Shaping a minibinder against a Cupriavidus oxidoreductase domain protein

The target is an oxidoreductase molybdopterin-binding domain-containing protein from Cupriavidus, possibly just one domain of it.

Target sequence: MNEALSASTGESNVRQYQSDALTISGLPQTLNLDAAALAGCADMVGGPATIQCYSGRHVREVRHWRGVRVTQLLDLAGMQALPIGRRKQSVVAVVAKDAYRCLFTWHELYNTAVGSGVILVVEKDGVAFDPDLGGLHLVSLRDLKLGPRQALAVSGIEVRQWQA

Starting binder, 77 residues: MSEELARFLRRLQRYLEHISDESLREFAENNQKILESLVRQIEEAEDPDERRQAEDNQRFYERVARFVKAAMREREQ

A model of the two together, with the target as the first chain:
């Protein structure tokens, strides 16, 4: 497989799925969580689950995963401190290293069943932050379709209010 | 204490024990700003449910402040 135009996939290339830290911004606390802090926050377990492992074309059933619900991280950053009107207008972007943004609204995360399945996965089948399996990996387990709101190599969560 | 609150507080405690002294001071300052904002939210609330929610949030972040103070005391030993 020759990918000279896509040098990022070569053996000596930059590892684009290497992610093990998270910055949360746009809330009253700006949080910088390194790998140890993320692992310490990860108190949810589950599985089996179908998870995209790279590029979005290969899926793998992960028998066991460990992670943290995005709302738990938002609460740590002070989401509940915002006035209710601002919370209702909030858009939460989960940001990958390549600047891809996976979007949720406050209502979807806090006022629907979807939010209970929006997880940052830190460990899969006993391997933490595995770059071959997406690094720090956002999944939305209660979506109707497999994969549209997954994000690999997550590095940030940004909160903004939708304004006209 | 609900299970969800207990999990949050354990997560908070681990985070506060992990971060640098500078980040802990910033977290404390920002939590104080949150509490000041909540005083205003309570004063400005237009209906009882909104005010009650802001008062619940105030108690929540007052509890966060106690965890921050405990973490700061441990670093002074």
């Amino acid at each position: 497989m020759n990918e000279a135009l896509s040098a990022s996939t070569g053996e000596s290339n930059v590892r684009q799925y290497q992610s093990d830290a998270l910055t949360i911004s746009g809330l009253p606390q700006t949080l910088n969580l390194d790998a140890a802090a993320l692992a310490g926050c990860a108190d949810m377990v589950g599985g089996p689950a179908t998870i995209q492992c790279y590029s979005g074309r290969h899926v793998r059933e992960v028998r066991h995963w460990r992670g943290v619900r995005v709302t738990q991280l938002l609460d740590l950053a002070g989401m509940q401190a915002l006035p209710i009107g601002r919370r209702k207008q909030s858009v939460v972007a989960v940001v990958a290293k390549d600047a891809y943004r996976c979007l949720f609204t406050w209502h979807e995360l806090y006022n629907t069943a979807v939010g209970s399945g929006v997880i940052l996965v830190v460990e899969k089948d006993g391997v933490a932050f595995d770059p071959d399996l997406g690094g720090l990996h956002l999944v939305s387990l209660r979506d109707l379709k497999l994969g549209p709101r997954q994000a690999l190599a997550v590095s940030g969560i940004e909160v903004r209010q939708w304004q006209a | 204490m609900s299970e969800e609150l207990a999990r949050f507080l354990r997560r908070l405690q681990r985070y506060l024990e992990h971060i640098s002294d500078e980040s802990l001071r910033e977290f404390a300052e920002n939590n104080q700003k949150i509490l000041e904002s909540l005083v205003r939210q309570i004063e400005e609330a237009e209906d009882p449910d909104e005010r009650r929610q802001a008062e619940d949030n105030q108690r929540f972040y007052e509890r966060v402040a106690r965890f921050v103070k405990a973490a700061m005391r441990e670093r002074e030993q």

All structures and outcomes here come from a prediction model, with nothing measured in the lab.

The binder meets the target with three helices. On the first, Arg7 and Arg11 form salt bridges with target Asp43, Phe8, Leu12 and Tyr15 gather around target Leu76, and Arg14 and His18 reach target Gly40 and Asp34. The second helix sets Phe27 against target Gln29 and Leu31, and the third runs along target Gly78 to Ile84. Each step mutates the current lead, the best binder so far, and is compared with it.

1. Problem: What happens with tyrosine in place of both His18 and Asn30? Solution: The modelled interface deteriorates sharply. His18 hydrogen-bonds to target Asp34, while Asn30 only grazes target Pro28 and Gln29. The variant cannot be placed reliably, and neither mutation can be singled out.

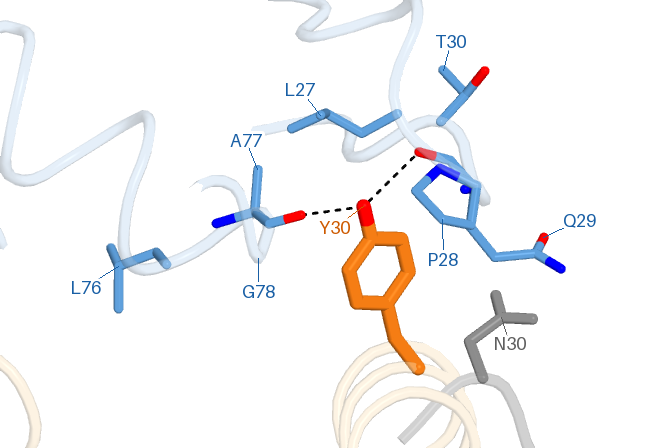
Tyrosine in place of Asn30 near target Pro28 and Gln29, with the old side chain gray, the new one orange and target residues blue. Each close-up shows one of several predicted models, with close polar atoms joined by dashes; the discussion ignores those that don't recur across predictions.

2. Problem: What about serine in place of Phe8, with tyrosine in place of Asn30? Solution: The pair is computed to be very unfavorable. The ring lying on target Asp75 and Leu76 is gone, and the binder's position is again uncertain. Tyr30, shared with step 1, is a suspect but is not tested alone.

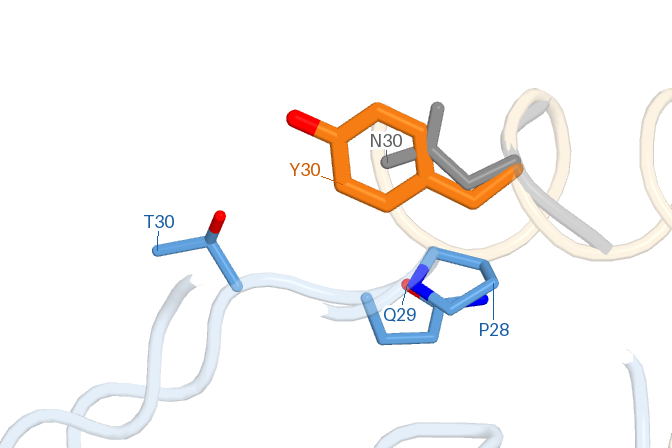
Tyrosine in place of Asn30 near target Pro28 and Gln29, with the variant laid onto the earlier pose.

3. Problem: How does asparagine in place of Phe27 fare? Solution: It is predicted to be very harmful, leaving no trustworthy pose. Phe27 covers target Gln29 and Leu31 and hydrogen-bonds to Gln29 through its backbone. A small polar amide probably cannot replace the ring's nonpolar surface.

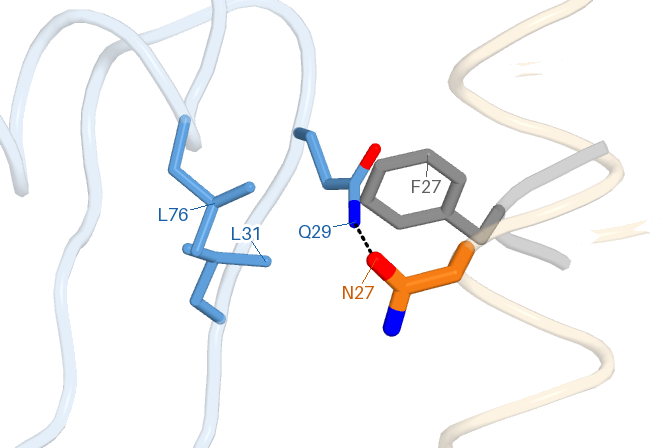
Asparagine in place of Phe27, with target Gln29, Leu31 and Leu76.

4. Problem: What follows from lysine in place of Tyr15 and alanine in place of Phe60? Solution: The variant is far inferior by the score. The binder shifts to a different pose, where Lys15 forms salt bridges with target Asp130 and Asp132. Tyr15 sits on target Leu31, Leu33 and Leu76, a greasy patch likely to disfavor charge. Phe60 has no steady target contact, but its removal may also matter.

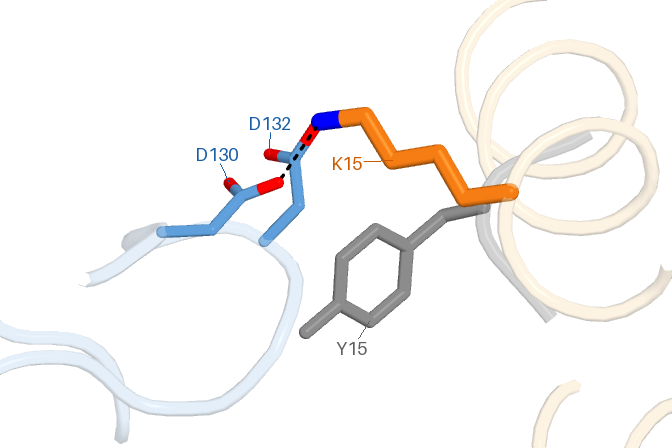
Lysine in place of Tyr15 near target Asp130 and Asp132, with the old binder laid onto the new pose.

5. Problem: What does histidine in place of Asn30 do? Solution: It is expected to hurt badly. His30 lies more firmly against target Gln29, yet binder His18 loses hold of target Asp34. Together with the tyrosine variants, this suggests that a ring here disturbs the binder's seating.

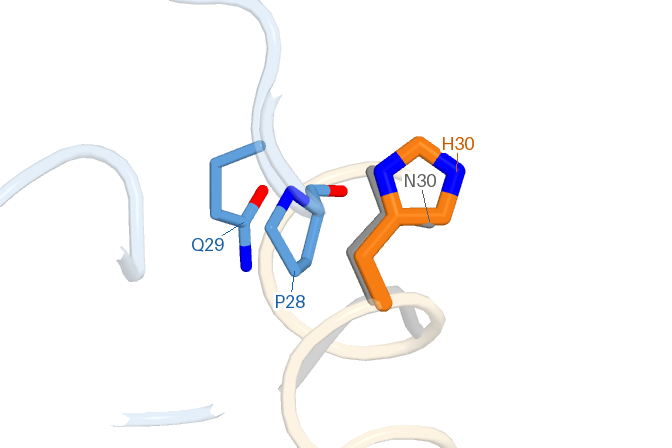
Histidine in place of Asn30, with target Pro28 and Gln29.

6. Problem: How do isoleucine in place of Phe8 and histidine in place of Arg14 perform? Solution: The modelled interface deteriorates. Ile8 only brushes target Leu76, and His14 loses arginine's hydrogen bond to the target Gly40 backbone. Binder Arg11 also lets go of target Gln72. The first helix seems to loosen, through either mutation or both.

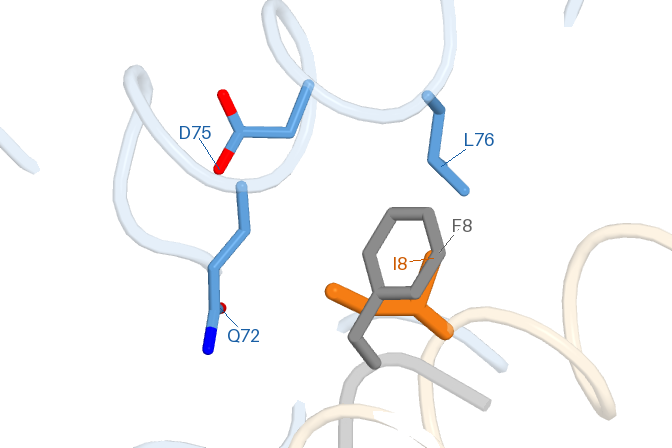
Isoleucine in place of Phe8, with target Gln72, Asp75 and Leu76.

7. Problem: What comes of serine in place of Phe27? Solution: This is computed to be strongly unfavorable, and the model cannot settle on a placement. As with asparagine, the likely cause is too little side chain to cover target Gln29 and Leu31.

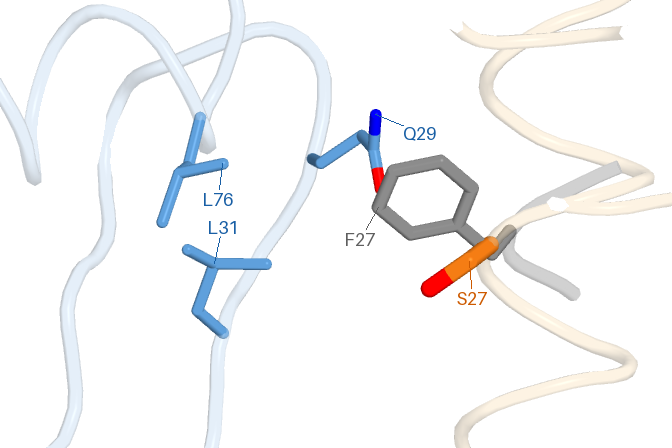
Serine in place of Phe27, with target Gln29, Leu31 and Leu76.

8. Problem: What about histidine in place of Arg11 and tyrosine in place of Asn31? Solution: The pair is predicted to be harmful. His11 gives up the salt bridge to target Asp43 but bonds to the target Cys41 backbone, and Tyr31 bonds to the target Leu76 backbone. Binder Arg14 and His18 lose their hydrogen bonds, so the new contacts may come at the expense of older ones.

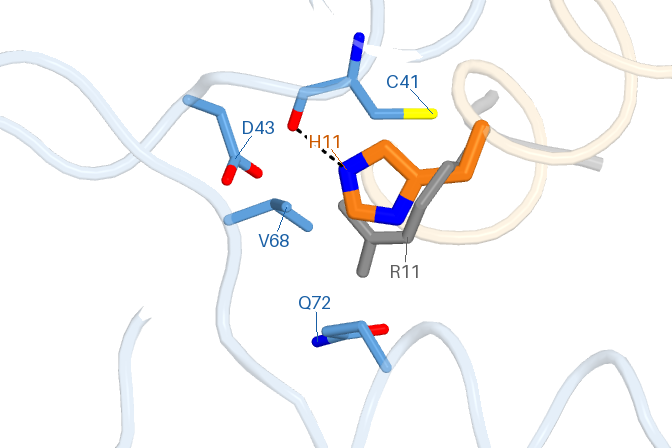
Histidine in place of Arg11, with target Cys41, Asp43 and Gln72.

9. Problem: How does tyrosine in place of Phe27 fare? Solution: The modelled interface improves, and this variant becomes the current lead. The ring keeps its contacts with target Gln29 and Leu31 and adds a hydrogen bond to the target Leu76 backbone. The new hydroxyl is a plausible source of the gain.

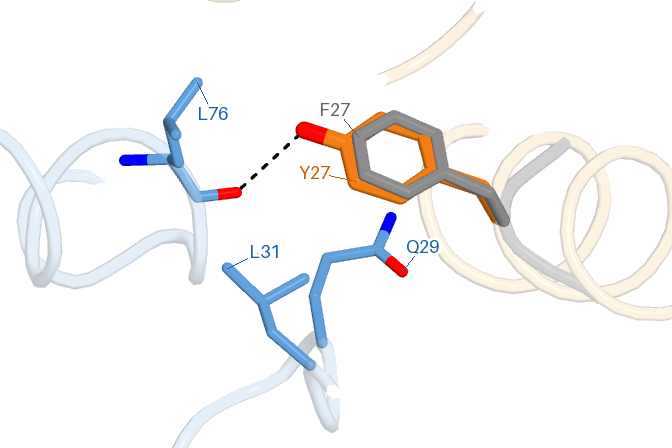
Tyrosine in place of Phe27, with target Gln29, Leu31 and Leu76.

10. Problem: What happens with leucine in place of Phe8 and phenylalanine in place of Tyr27? Solution: The pair is predicted to be harmless, with no clear gain, so the current lead stays. Leu8 still rests on target Asp75 and Leu76, while Phe27 gives up the bond to Leu76. The mutations might offset each other, or each might matter little.

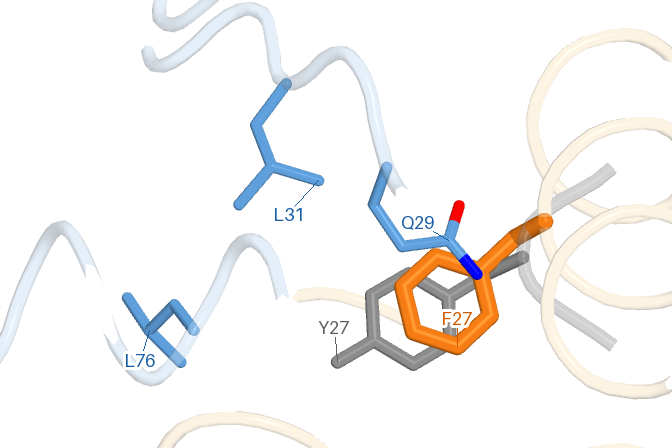
Phenylalanine in place of Tyr27, with target Gln29, Leu31 and Leu76.

11. Problem: What does lysine in place of His18 do? Solution: It is expected to hurt. In the current lead, His18 leans on target Ala37. Lys18 hardly reaches target Ala36 and Ala37 and makes no salt bridge with nearby Asp34, while binder Arg11 loses hydrogen bonds. A charged, flexible chain may suit this small nonpolar surface poorly.

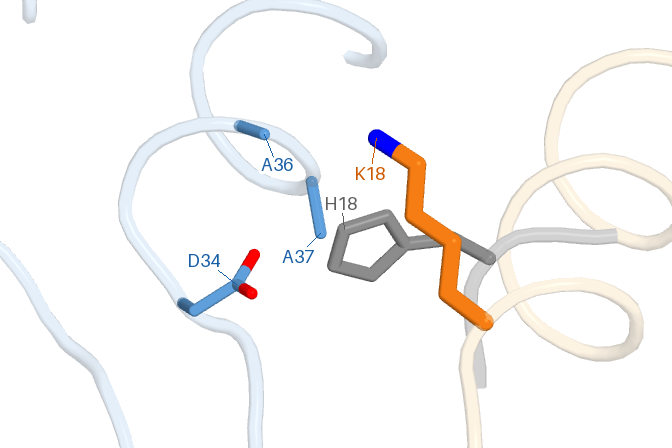
Lysine in place of His18, with target Asp34, Ala36 and Ala37.

12. Problem: What about glutamate in place of Tyr15? Solution: The modelled interface deteriorates severely, and no dependable pose emerges. A carboxylate is costly to bury against target Leu31 and Leu33. With step 4, this suggests that the patch wants a large, uncharged side chain.

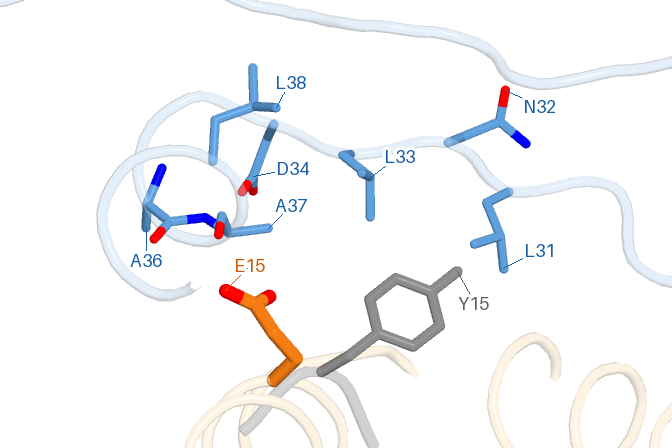
Glutamate in place of Tyr15, with target Leu31, Leu33 and Asp34.

13. Problem: How do tryptophan in place of Phe8 and histidine in place of Tyr27 perform? Solution: The variant is inferior by the score. Trp8 keeps contact with target Asp75 and Leu76. His27 adds a hydrogen bond to target Gln29 but loses target Leu31 and Leu76. The smaller, more polar ring may be responsible, though tryptophan cannot be cleared.

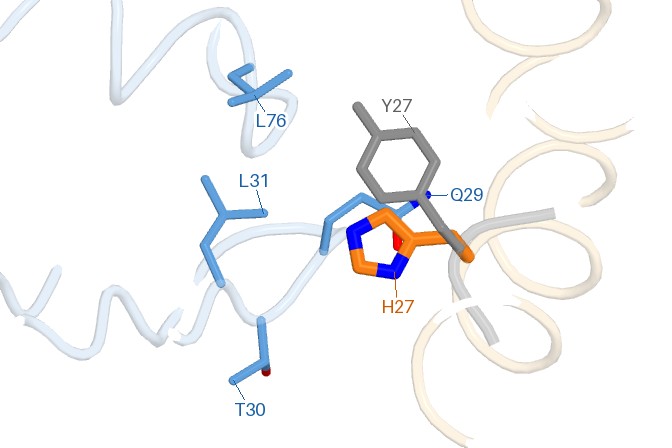
Histidine in place of Tyr27, with target Gln29, Leu31 and Leu76.

14. Problem: What comes of isoleucine in place of Leu12? Solution: It is computed to be highly unfavorable. Both side chains touch target Leu76, and the only reported loss is binder Arg11's contact with that residue. The contacts do not explain so large a drop, though isoleucine's branching near the backbone may strain the helix.

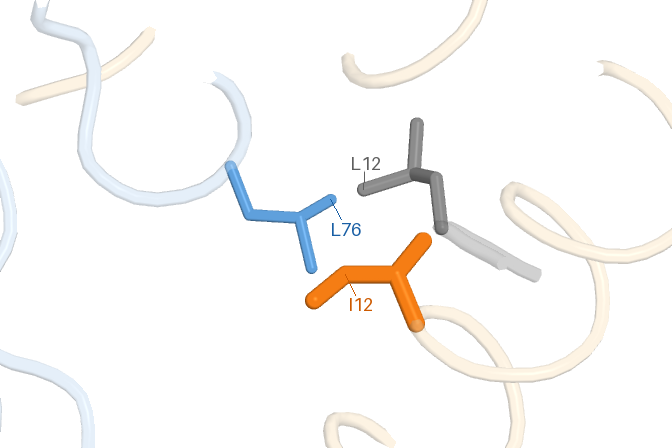
Isoleucine in place of Leu12, with target Leu76.

15. Problem: What follows from valine in place of Arg11 and aspartate in place of Glu50? Solution: The pair is predicted to be helpful, and both mutations join Tyr27 in the current lead. Val11 keeps only the contact with target Cys41, shedding arginine's salt bridge and hydrogen bonds. Binder Arg7 now lies against target Asp43 and Met44 and bonds to the Asp43 backbone. Asp50, like glutamate, just skims target Ile84. A shorter residue 11 may let Arg7 settle closer, but neither mutation is tested alone.

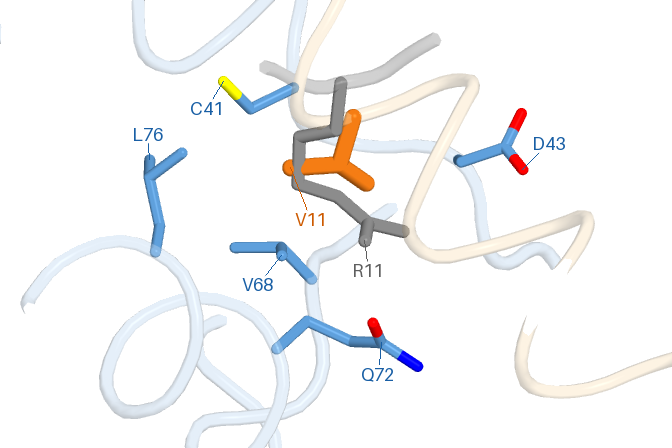
Valine in place of Arg11, with target Cys41, Asp43 and Gln72.

16. Problem: How does methionine in place of His18 fare? Solution: The modelled interface is about unchanged, and His18 stays. In this lead, histidine bonds to target Asp34 and touches target Ala36 and Ala37. Methionine retains only the alanine contacts, suggesting that covering them can be enough.

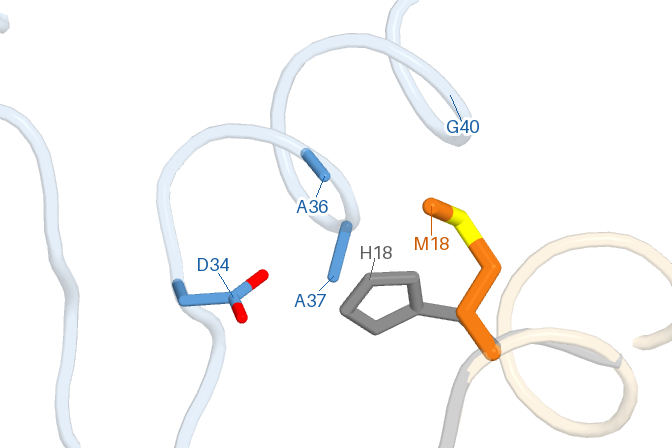
Methionine in place of His18, with target Asp34, Ala36 and Ala37.

17. Problem: What does serine in place of Phe8 do on its own? Solution: It is computed to be roughly neutral and is not carried forward. Ser8 makes only glancing contact with target Gln72, Asp75 and Leu76, but binder Val11 now reaches Gln72 and Leu76, perhaps compensating. This points toward Tyr30 as the trouble in step 2, although the lead has since changed.

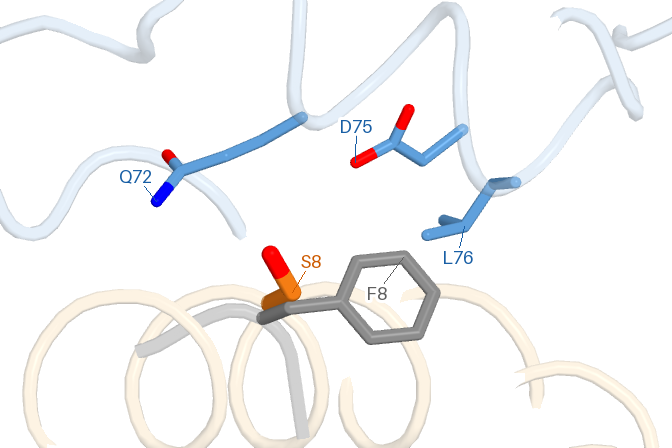
Serine in place of Phe8, with target Gln72, Asp75 and Leu76.

18. Problem: What happens with phenylalanine in place of Tyr27 alone? Solution: The two are about level by the score, so Tyr27 stays. Phenylalanine loses the hydrogen bond to target Leu76 but rests against it, as well as target Gln29 and Leu31. In this lead, the ring appears to matter more than the hydroxyl.

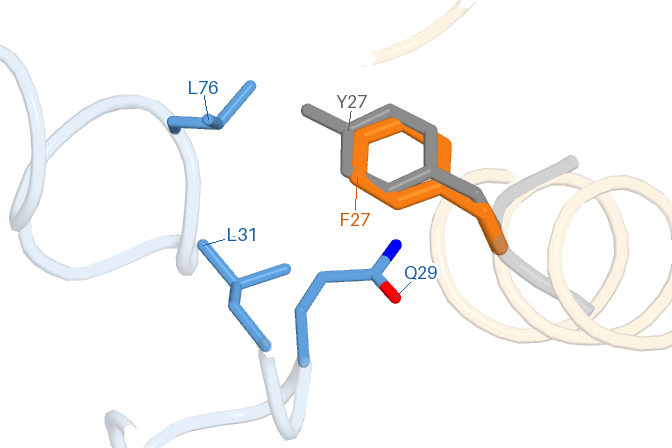
Phenylalanine in place of Tyr27, with target Gln29, Leu31 and Leu76.

The best design comes from step 15 and carries Val11, Tyr27 and Asp50. Its interface is confidently modelled and far superior to the starting one by the score.

Final sequence: MSEELARFLRVLQRYLEHISDESLREYAENNQKILESLVRQIEEAEDPDDRRQAEDNQRFYERVARFVKAAMREREQ

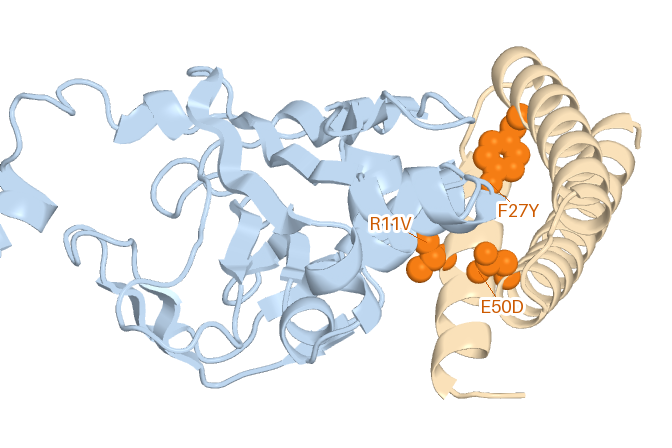
The final complex, with the target pale blue, the binder pale orange and side chains that differ from the start as orange spheres.

The predictions favor a binder that covers target Leu31, Leu33 and Leu76 with large, uncharged side chains: tyrosine at position 15, leucine at 12, and tyrosine or phenylalanine at 27. At the rim, they favor valine at 11, tested only alongside Asp50, with binder Arg7 and Arg10 pairing with target Asp43 and Arg14 bonding to target Gly40. Position 18 takes histidine or methionine over target Ala36 and Ala37, and position 8 tolerates even serine in the final design. Binder Gln41, Asn57 and Tyr61 bond to the target backbone at Asp75, Gln80 and Ala81, but their importance is untested. The predictions argue against charge at 15, small polar residues at 27, isoleucine at 12, lysine at 18 and rings at 30.